# Side-chain swaps in a minibinder against RPN8/RPN11

The target was the proteasome lid subunit RPN8/RPN11 from *Natronocella acetinitrilica*, possibly a single domain of it.

Target sequence: MLFSYNPRMRTVTLRPELREELAGLAVAAYPHEGCGVLLGDGTGDAIAVRAVATCANRADNPRREFLLDPEDYLAAERRAEATGQQVVGIWHSHPEGTAEPSRTDLEMAWGGWSYLIAATRADCMVDLRAWRLNGAGFVEEVIES

Starting binder sequence: MSLWERFYALIRELAGNDDLSPSEPNRLLRELREVIEEIREKEGSEAYLAIPFQVYIEDPEGRYFILRGKKKREISEEEFEREAVEKFGR

The two are predicted to dock like this:
């Protein structure tokens, strides 16, 4: 096991069936950036994802940017509240890209939430990584099944 | 604190505070939506939030802005109507 010291390391639990669901949603958006929210529970050092929801991408350039449809976001927020959960993060995809945040992703990020980024190709997701805002940058979080 | 001071304080908290728990952005977003409603009701100004972090603003002086993260850029009324009202209004 490769050990790295990060005193603020956070884990994100994402069960295999939810990972597969997210992959399908992300690939379905190709060649656009897919996007949506992560629902579940969390503390300062652990997030448990219990559901994934898609939001329509309303960005002007959806191949390279994303903005969540406000009605889809509110519906997801209401779904979380109805089941005693909360929005714990956002997911989006990078078509033909990597699972690393762009400069724009960093500039538009919120503190507290987890940011899952899926790297997609025309027919599959090739990588999925989790990130959180920490000071002036993103730090990677550990996805566990 | 004035409504616009509260508005920008919430924006700065969301954009810059890395000590938030996973639930705190949800609370801050609700507060932001409430402040936007009060600004509309009391000043006739408008703001439209697009998640993750893009805000279109009509200020009390009739100027129009787009706030993208921490960066603010003045825009035309035509651009505001086309981008904010048509896409993210209501």
């Amino acid at each position: 096991m490769l050990f790295s010291y990060n005193p603020r390391m956070r884990t994100v639990t994402l069960r295999p069936e939810l990972r597969e669901e997210l992959a399908g949603l992300a690939v379905a958006a190709y060649p656009h950036e897919g996007c949506g929210v992560l629902l579940g529970d969390g503390t300062g050092d652990a997030i448990a994802v219990r559901a994934v929801a898609t939001c329509a991408n309303r960005a002007d350039n959806p191949r390279r940017e994303f903005l969540l449809d406000p009605e889809d976001y509110l519906a997801a927020e209401r779904r979380a509240e109805a089941t005693g959960q909360q929005v714990v993060g956002i997911w989006h995809s990078h078509p033909e890209g990597t699972a690393e945040p762009s400069r724009t992703d960093l500039e538009m990020a919120w503190g507290g939430w987890s940011y899952l980024i899926a790297a997609t190709r025309a027919d599959c997701m090739v990588d999925l990584r989790a990130w959180r805002l920490n000071g002036a940058g993103f730090v990677e979080e550990v996805i566990e099944s | 604190m004035s409504l616009w001071e509260r508005f920008y304080a919430l924006i700065r908290e969301l954009a810059g505070n890395d000590d938030l728990s996973p639930s705190e952005p949800n609370r801050l977003l609700r507060e932001l939506r409430e402040v936007i409603e009060e600004i509309r009701e009391k000043e006739g100004s408008e703001a439209y939030l697009a998640i993750p972090f893009q805000v279109y603003i009509e200020d009390p002086e009739g100027r129009y802005f787009i706030l993208r993260g921490k960066k603010k850029r003045e825009i035309s009324e035509e651009e505001f109507e086309r981008e904010a009202v048509e896409k993210f209004g209501r």

All structures and binding outcomes described here came from computation rather than experiment.

## The second helix and its surroundings

Trial 1 combined S23D, N26P and F88K. In the starting design, the first baseline, S23 grazed target Q86, N26 hydrogen-bonded to the target V87 backbone, and F88 lay against target R58, L67 and P70. Under these swaps, predicted binding was far worse. D23 packed against Q86, but K88 scarcely reached P70, and P26 lost the hydrogen bond and may have strained its helix.

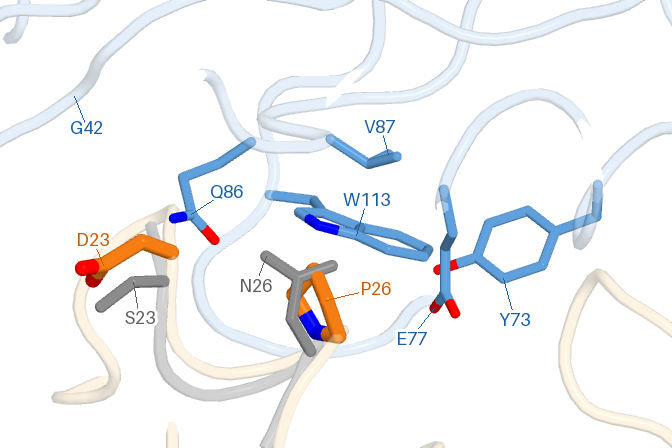
N26P and S23D near target Q86, V87 and W113, with old side chains gray, new ones orange and target residues blue. Each close-up shows one of several predicted models, with close polar atoms joined by dashes; only those that persist from model to model count as bonds in the text.

Trial 2 made L29Q, I51F and K71E. L29 had touched target W110 and W113, I51 target L68 and Y73, and K71 had paired with target E107. Afterwards, computed affinity was about level with the baseline, which was retained. F51 preserved a backbone hydrogen bond to L68, and Q29 bonded to Y73, perhaps offsetting the like charges of E71 and E107.

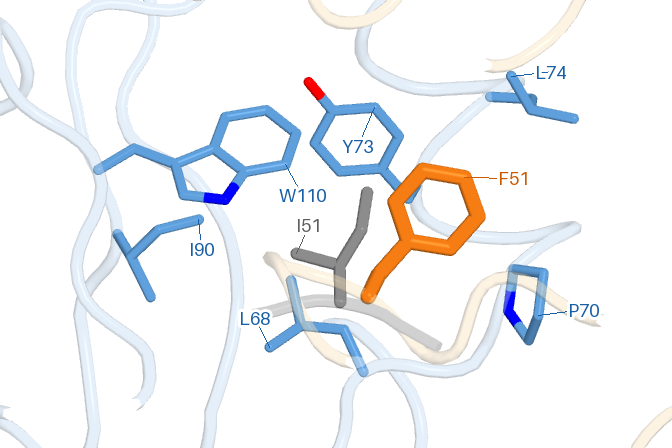
I51F beside target L68, P70 and Y73.

Trial 3 introduced P22T, S23L and G69I. P22 had rested on target G42, T43 and I47, while S23 and G69 brushed target Q86 and E107. The model suggested that these swaps hindered recognition. I69 gained a backbone hydrogen bond to E107, but T22 made no lasting contact and binder D18 lost its bond to target G135, losses that plausibly outweighed the gain.

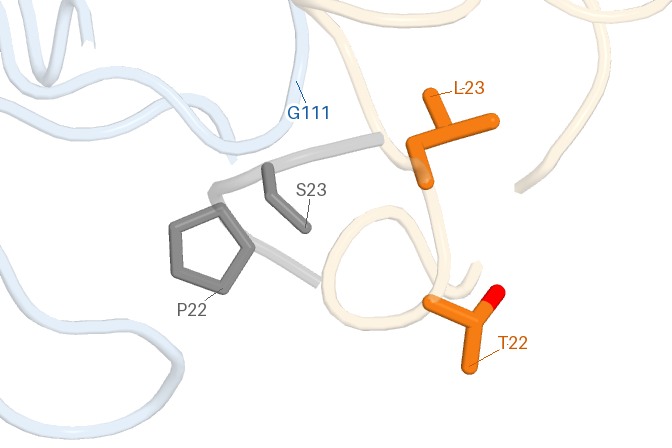
P22T and S23L near target G111, with the old binder superimposed on the new pose.

Trial 4 applied N26K, R68K and E83R. N26 had bonded to target V87, R68 had paired with target E65, and E83 sat near the like-charged target D60. Predicted binding was worse. K26 and R83 formed salt bridges with target E81 and D60, but these apparently did not repay the lost V87 and E65 interactions.

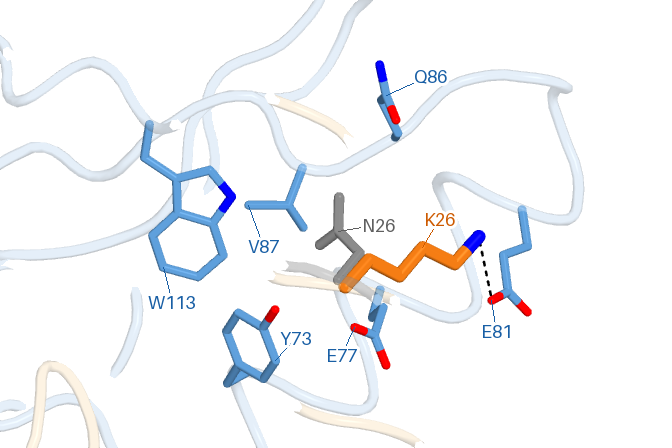
N26K among target E77, E81 and V87.

## The tryptophan loop and neighbouring contacts

Trial 5 comprised L14M, A15M and P25K. L14 had packed against target W110 and shared a backbone hydrogen bond with target G111, A15 skimmed target A109 and L133, and P25 lay on target G112 and W113. After these swaps, computed affinity rose, and the variant became the baseline. Both methionines touched W110, although residue 14 lost its bond. K25 kept proline's packing and bonded to the G111 backbone. Lysine's long stem and polar tip may suit this loop, though no swap was isolated.

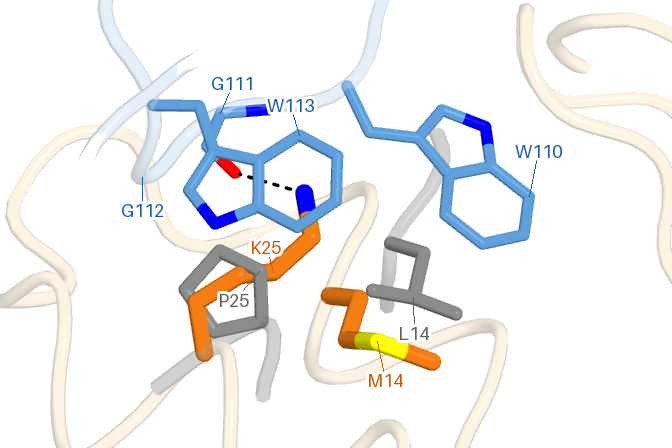
P25K and L14M against target W110, G111, G112 and W113.

Trial 6 tested S21R, S23G and F88I. S21 had grazed target G44 and G112, the S23 backbone bonded to target Q86, and F88 covered target L67 and P70. The model suggested little effect on recognition, and the baseline stood. R21 remained peripheral, and G23 kept a bond that needed no side chain. I88 only brushed P70, implying that the ring was dispensable here.

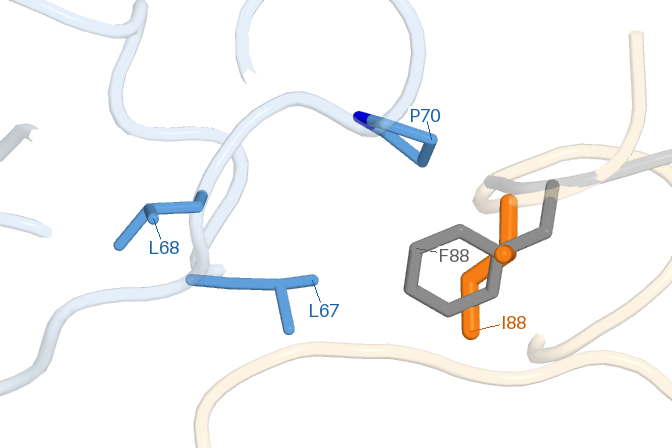
F88I near target L67, L68 and P70.

Trial 7 brought K25R, R30T and E86D. K25 had engaged target G111 to W113, while R30 and E86 lightly touched target E81 and R58. Under these swaps, predicted binding was worse. R25 still bonded to G111 but shifted its packing from G112 to W110, and T30 and D86 lost contact. These modest changes did not clearly explain the result.

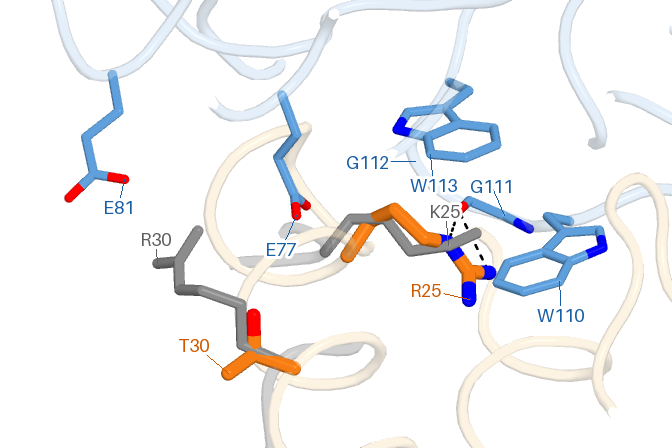
K25R and R30T with target E77, E81 and W110 to W113.

Trial 8 made the adjacent swaps A50F, I51L and P52V. A50 had brushed target L67, I51 had bonded to target L68 and packed against it, Y73 and W113, and P52 nestled against target F66, L67 and M108. Computed affinity fell far below the baseline. No reliable pose emerged, so new contacts could not be read. Added bulk and the loss of proline's rigidity may have distorted this segment.

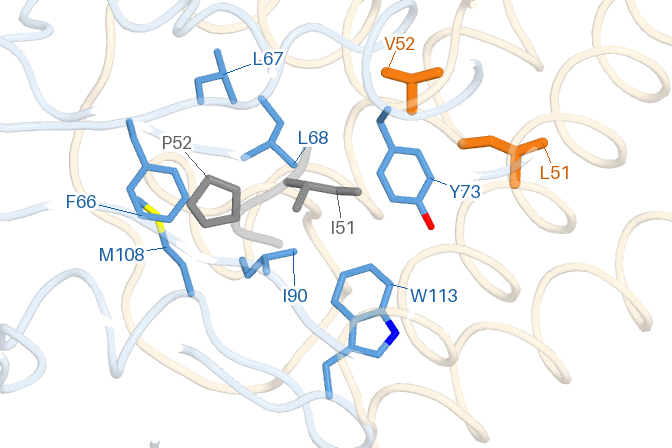
I51L and P52V near target F66, L68 and Y73, with the variant superimposed on the earlier pose.

Trial 9 joined M15N, L20A and S23K. M15 had touched target W110, L20 skimmed target G111 and G112, and the S23 backbone bonded to target Q86. The model suggested essentially unchanged recognition, leaving the baseline in place. N15 lost contact, A20 stayed marginal and K23 kept the bond, so the original side chains probably contributed little.

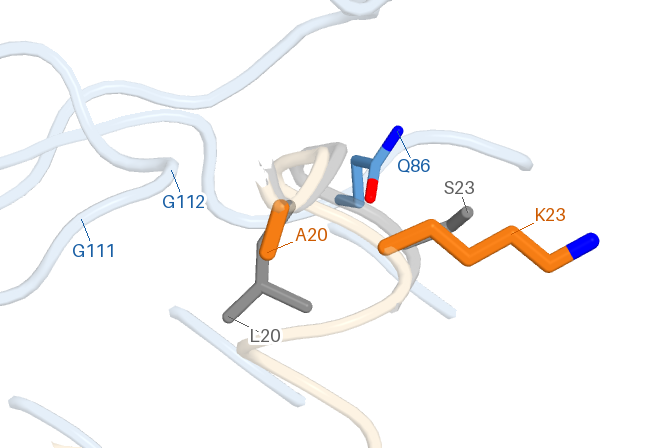
L20A and S23K near target Q86, G111 and G112.

Trial 10 combined L20I, R33A and G69S. L20 had grazed target G111 and G112, and G69 target E107, whereas R33 lay along target L74 and paired with target E77. Predicted binding was far worse. I20 packed against G111, but A33 touched nothing steadily, and binder F53 lost its backbone bond to target M108. Losing arginine's packing and charge was a plausible cause, even though binder R30 now paired with target E77 and E81.

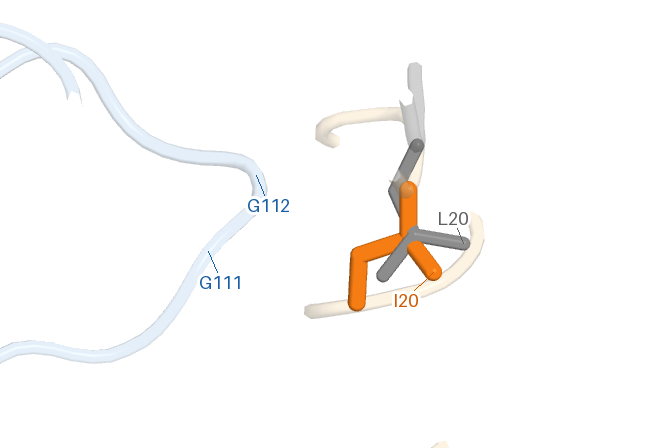
L20I beside target G111 and G112.

Trial 11 paired the reversions M14L and M15A with V85R. Both methionines had rested on target W110, and V85 had no stable target contact. After these swaps, computed affinity improved, giving a new baseline. L14 and A15 still touched W110, while binder D18 and N26 gained contacts with target L133 and Q86. R85 did not engage the target, so any benefit from it was presumably indirect. The methionines were evidently unnecessary.

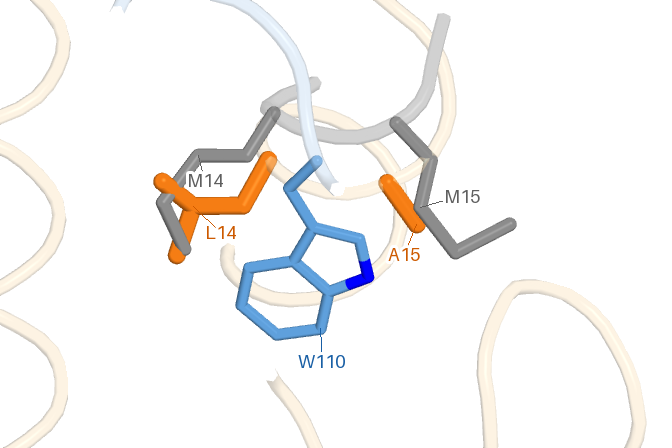
M14L and M15A against target W110.

## The central loop and outlying positions

Trial 12 introduced S23N, R30Y and F53R. The S23 backbone had bonded to target Q86, and R30 had paired with target E81. F53 had shared a backbone bond with target M108 and packed against target W110 and W113. The model suggested severely hindered recognition and gave no dependable pose. Placing a charge against the tryptophans may have been costly, as may removing the salt bridge.

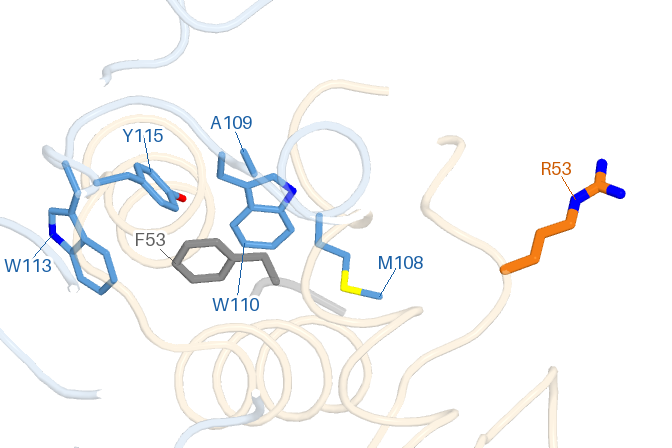
F53R near target M108, W110 and W113, with the variant superimposed on the earlier pose.

Trial 13 made I36M, F65Y and L67I, at binder positions without steady target contacts. Under these swaps, predicted binding was about the same, and the baseline was kept. The new residues also stayed clear of the target, probably explaining why these conservative changes were tolerated.

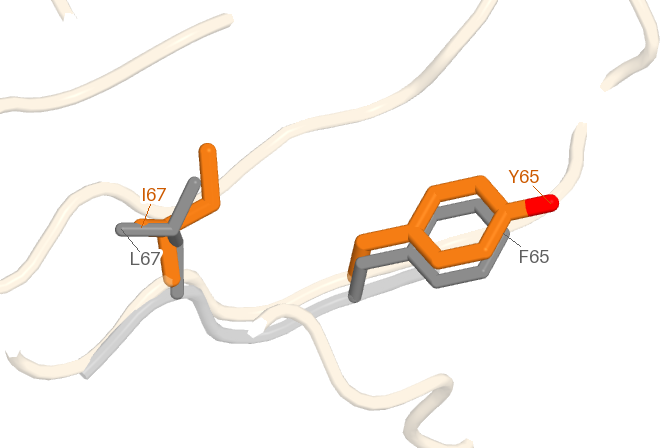
L67I and F65Y, with no target residue close enough to draw.

Trial 14 applied D18E, F53V and F88L. D18 had touched target L133 and N134 and bonded to the target G135 backbone, F53 spanned both target tryptophans, and F88 covered target L67 and P70. Computed affinity declined. The longer E18 kept only N134, V53 lost W113, and L88 lost L67. Since F88I had been tolerated, positions 18 and 53 were the likelier causes.

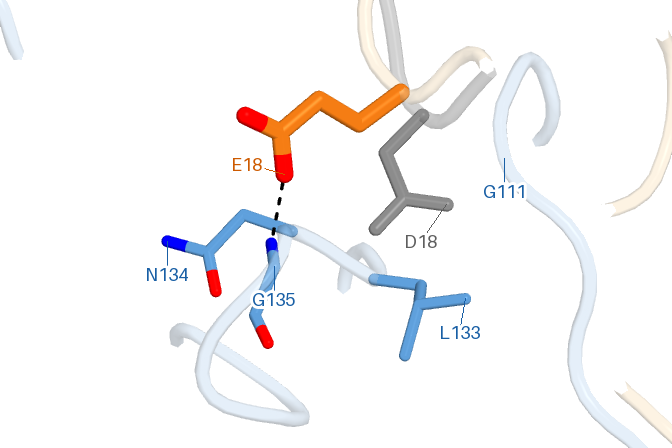
D18E beside target L133, N134 and G135.

Trial 15 comprised N26D, I51V and F53L. N26 had hydrogen-bonded to target Q86, V87 and W113, I51 reached target L68, Y73, I90 and W113, and F53 engaged target M108 and both tryptophans. The model suggested much poorer recognition. D26 lost those bonds and sat near the like-charged target E77, V51 no longer reached I90, and L53 kept only W110. Repulsion and thinner packing probably compounded each other.

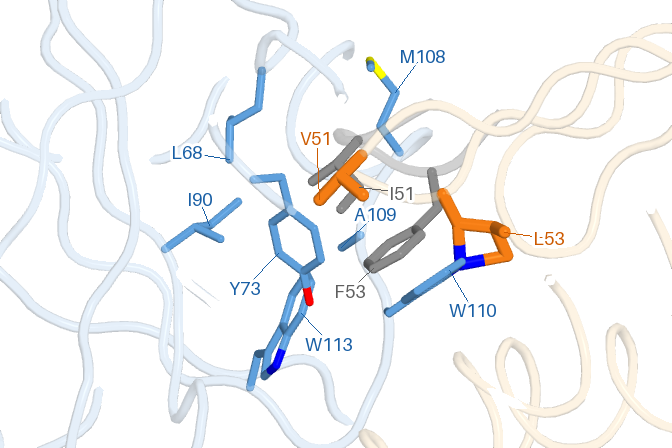
I51V and F53L among target Y73, I90, W110 and W113.

Trial 16 tested K25L, P52H and V55A. K25 had bonded to target G111, P52 lay against target F66, L67 and M108, and V55 touched target W110. Under these swaps, predicted binding was far worse. L25 packed against the loop but could not supply lysine's hydrogen bond, H52 lost L67, and A55 lost contact. Binder I51 also lost its backbone bond to target L68, suggesting that proline had helped position it.

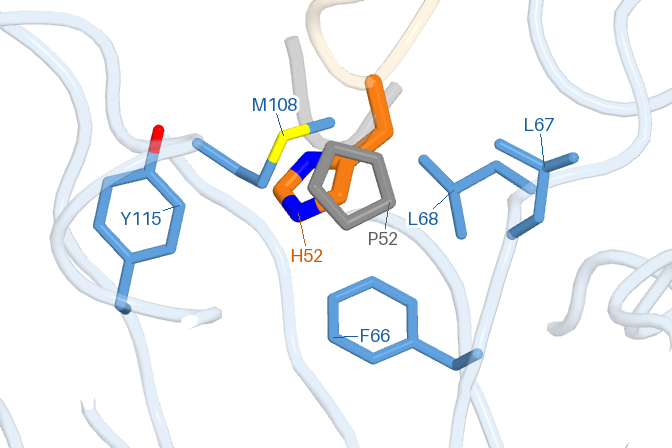
P52H near target F66, L67, L68 and M108.

Trial 17 combined D18I, K25L and K87D. D18 and K25 had bonded to the backbone of target G135 and G111, respectively, and K87 had paired with target D60. Computed affinity dropped far below the baseline. I18 and L25 retained some packing without the hydrogen bonds, while D87 faced D60 with like charge. All three changes could have contributed.

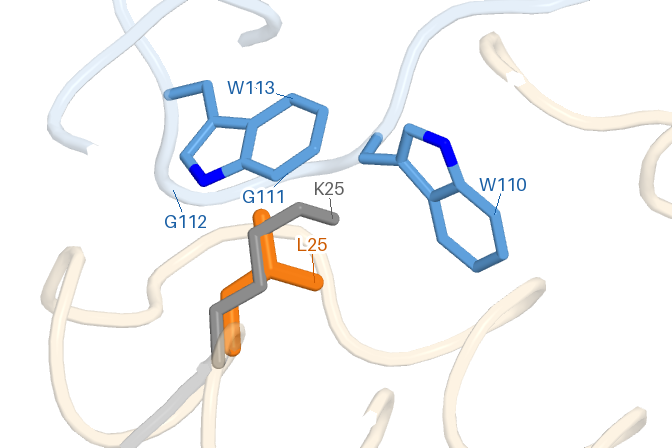
K25L against target W110 to W113.

## What the target wants from a binder

The best design came from trial 11. It differed from the start only by P25K and V85R, yet was predicted to bind far better, with a confidently modelled interface.

Final binder sequence: MSLWERFYALIRELAGNDDLSPSEKNRLLRELREVIEEIREKEGSEAYLAIPFQVYIEDPEGRYFILRGKKKREISEEEFEREAREKFGR

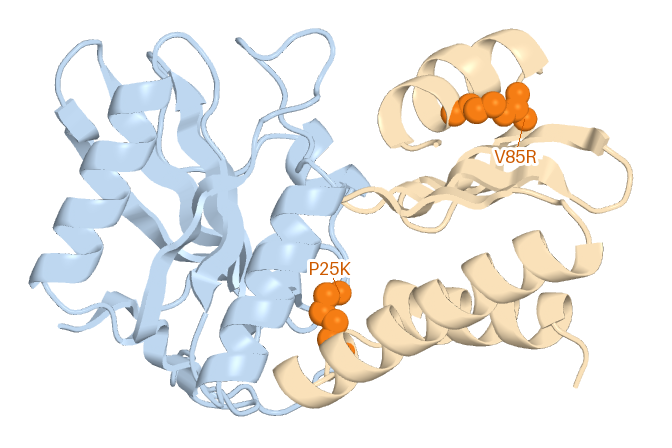
The final complex, with the target pale blue, the binder pale orange and side chains differing from the start as orange spheres.

Because swaps came in groups, preferences at single positions remain inferences. The predictions favored a hydrophobic center: isoleucine or phenylalanine at binder position 51, proline at 52 and phenylalanine at 53, facing target F66 to L68, Y73, M108, W110 and W113. Binder L14, L49 and V55 added packing around W110.

Around this center, the predictions favored polar side chains matched to the target backbone: binder D18 for G135, K25 for G111 and N26 for V87. They also favored positive charge at binder R30, R33 and K87, opposite target E81, E77 and D60, although extra salt bridges did not guarantee a gain. Binder positions 15, 20, 21, 23 and 88 accepted some variation.

The predictions argued against shrinking or charging residue 53, replacing P52, trading the hydrogen-bonding side chains for hydrophobic ones, truncating R33, and placing acids at binder positions 26 or 87.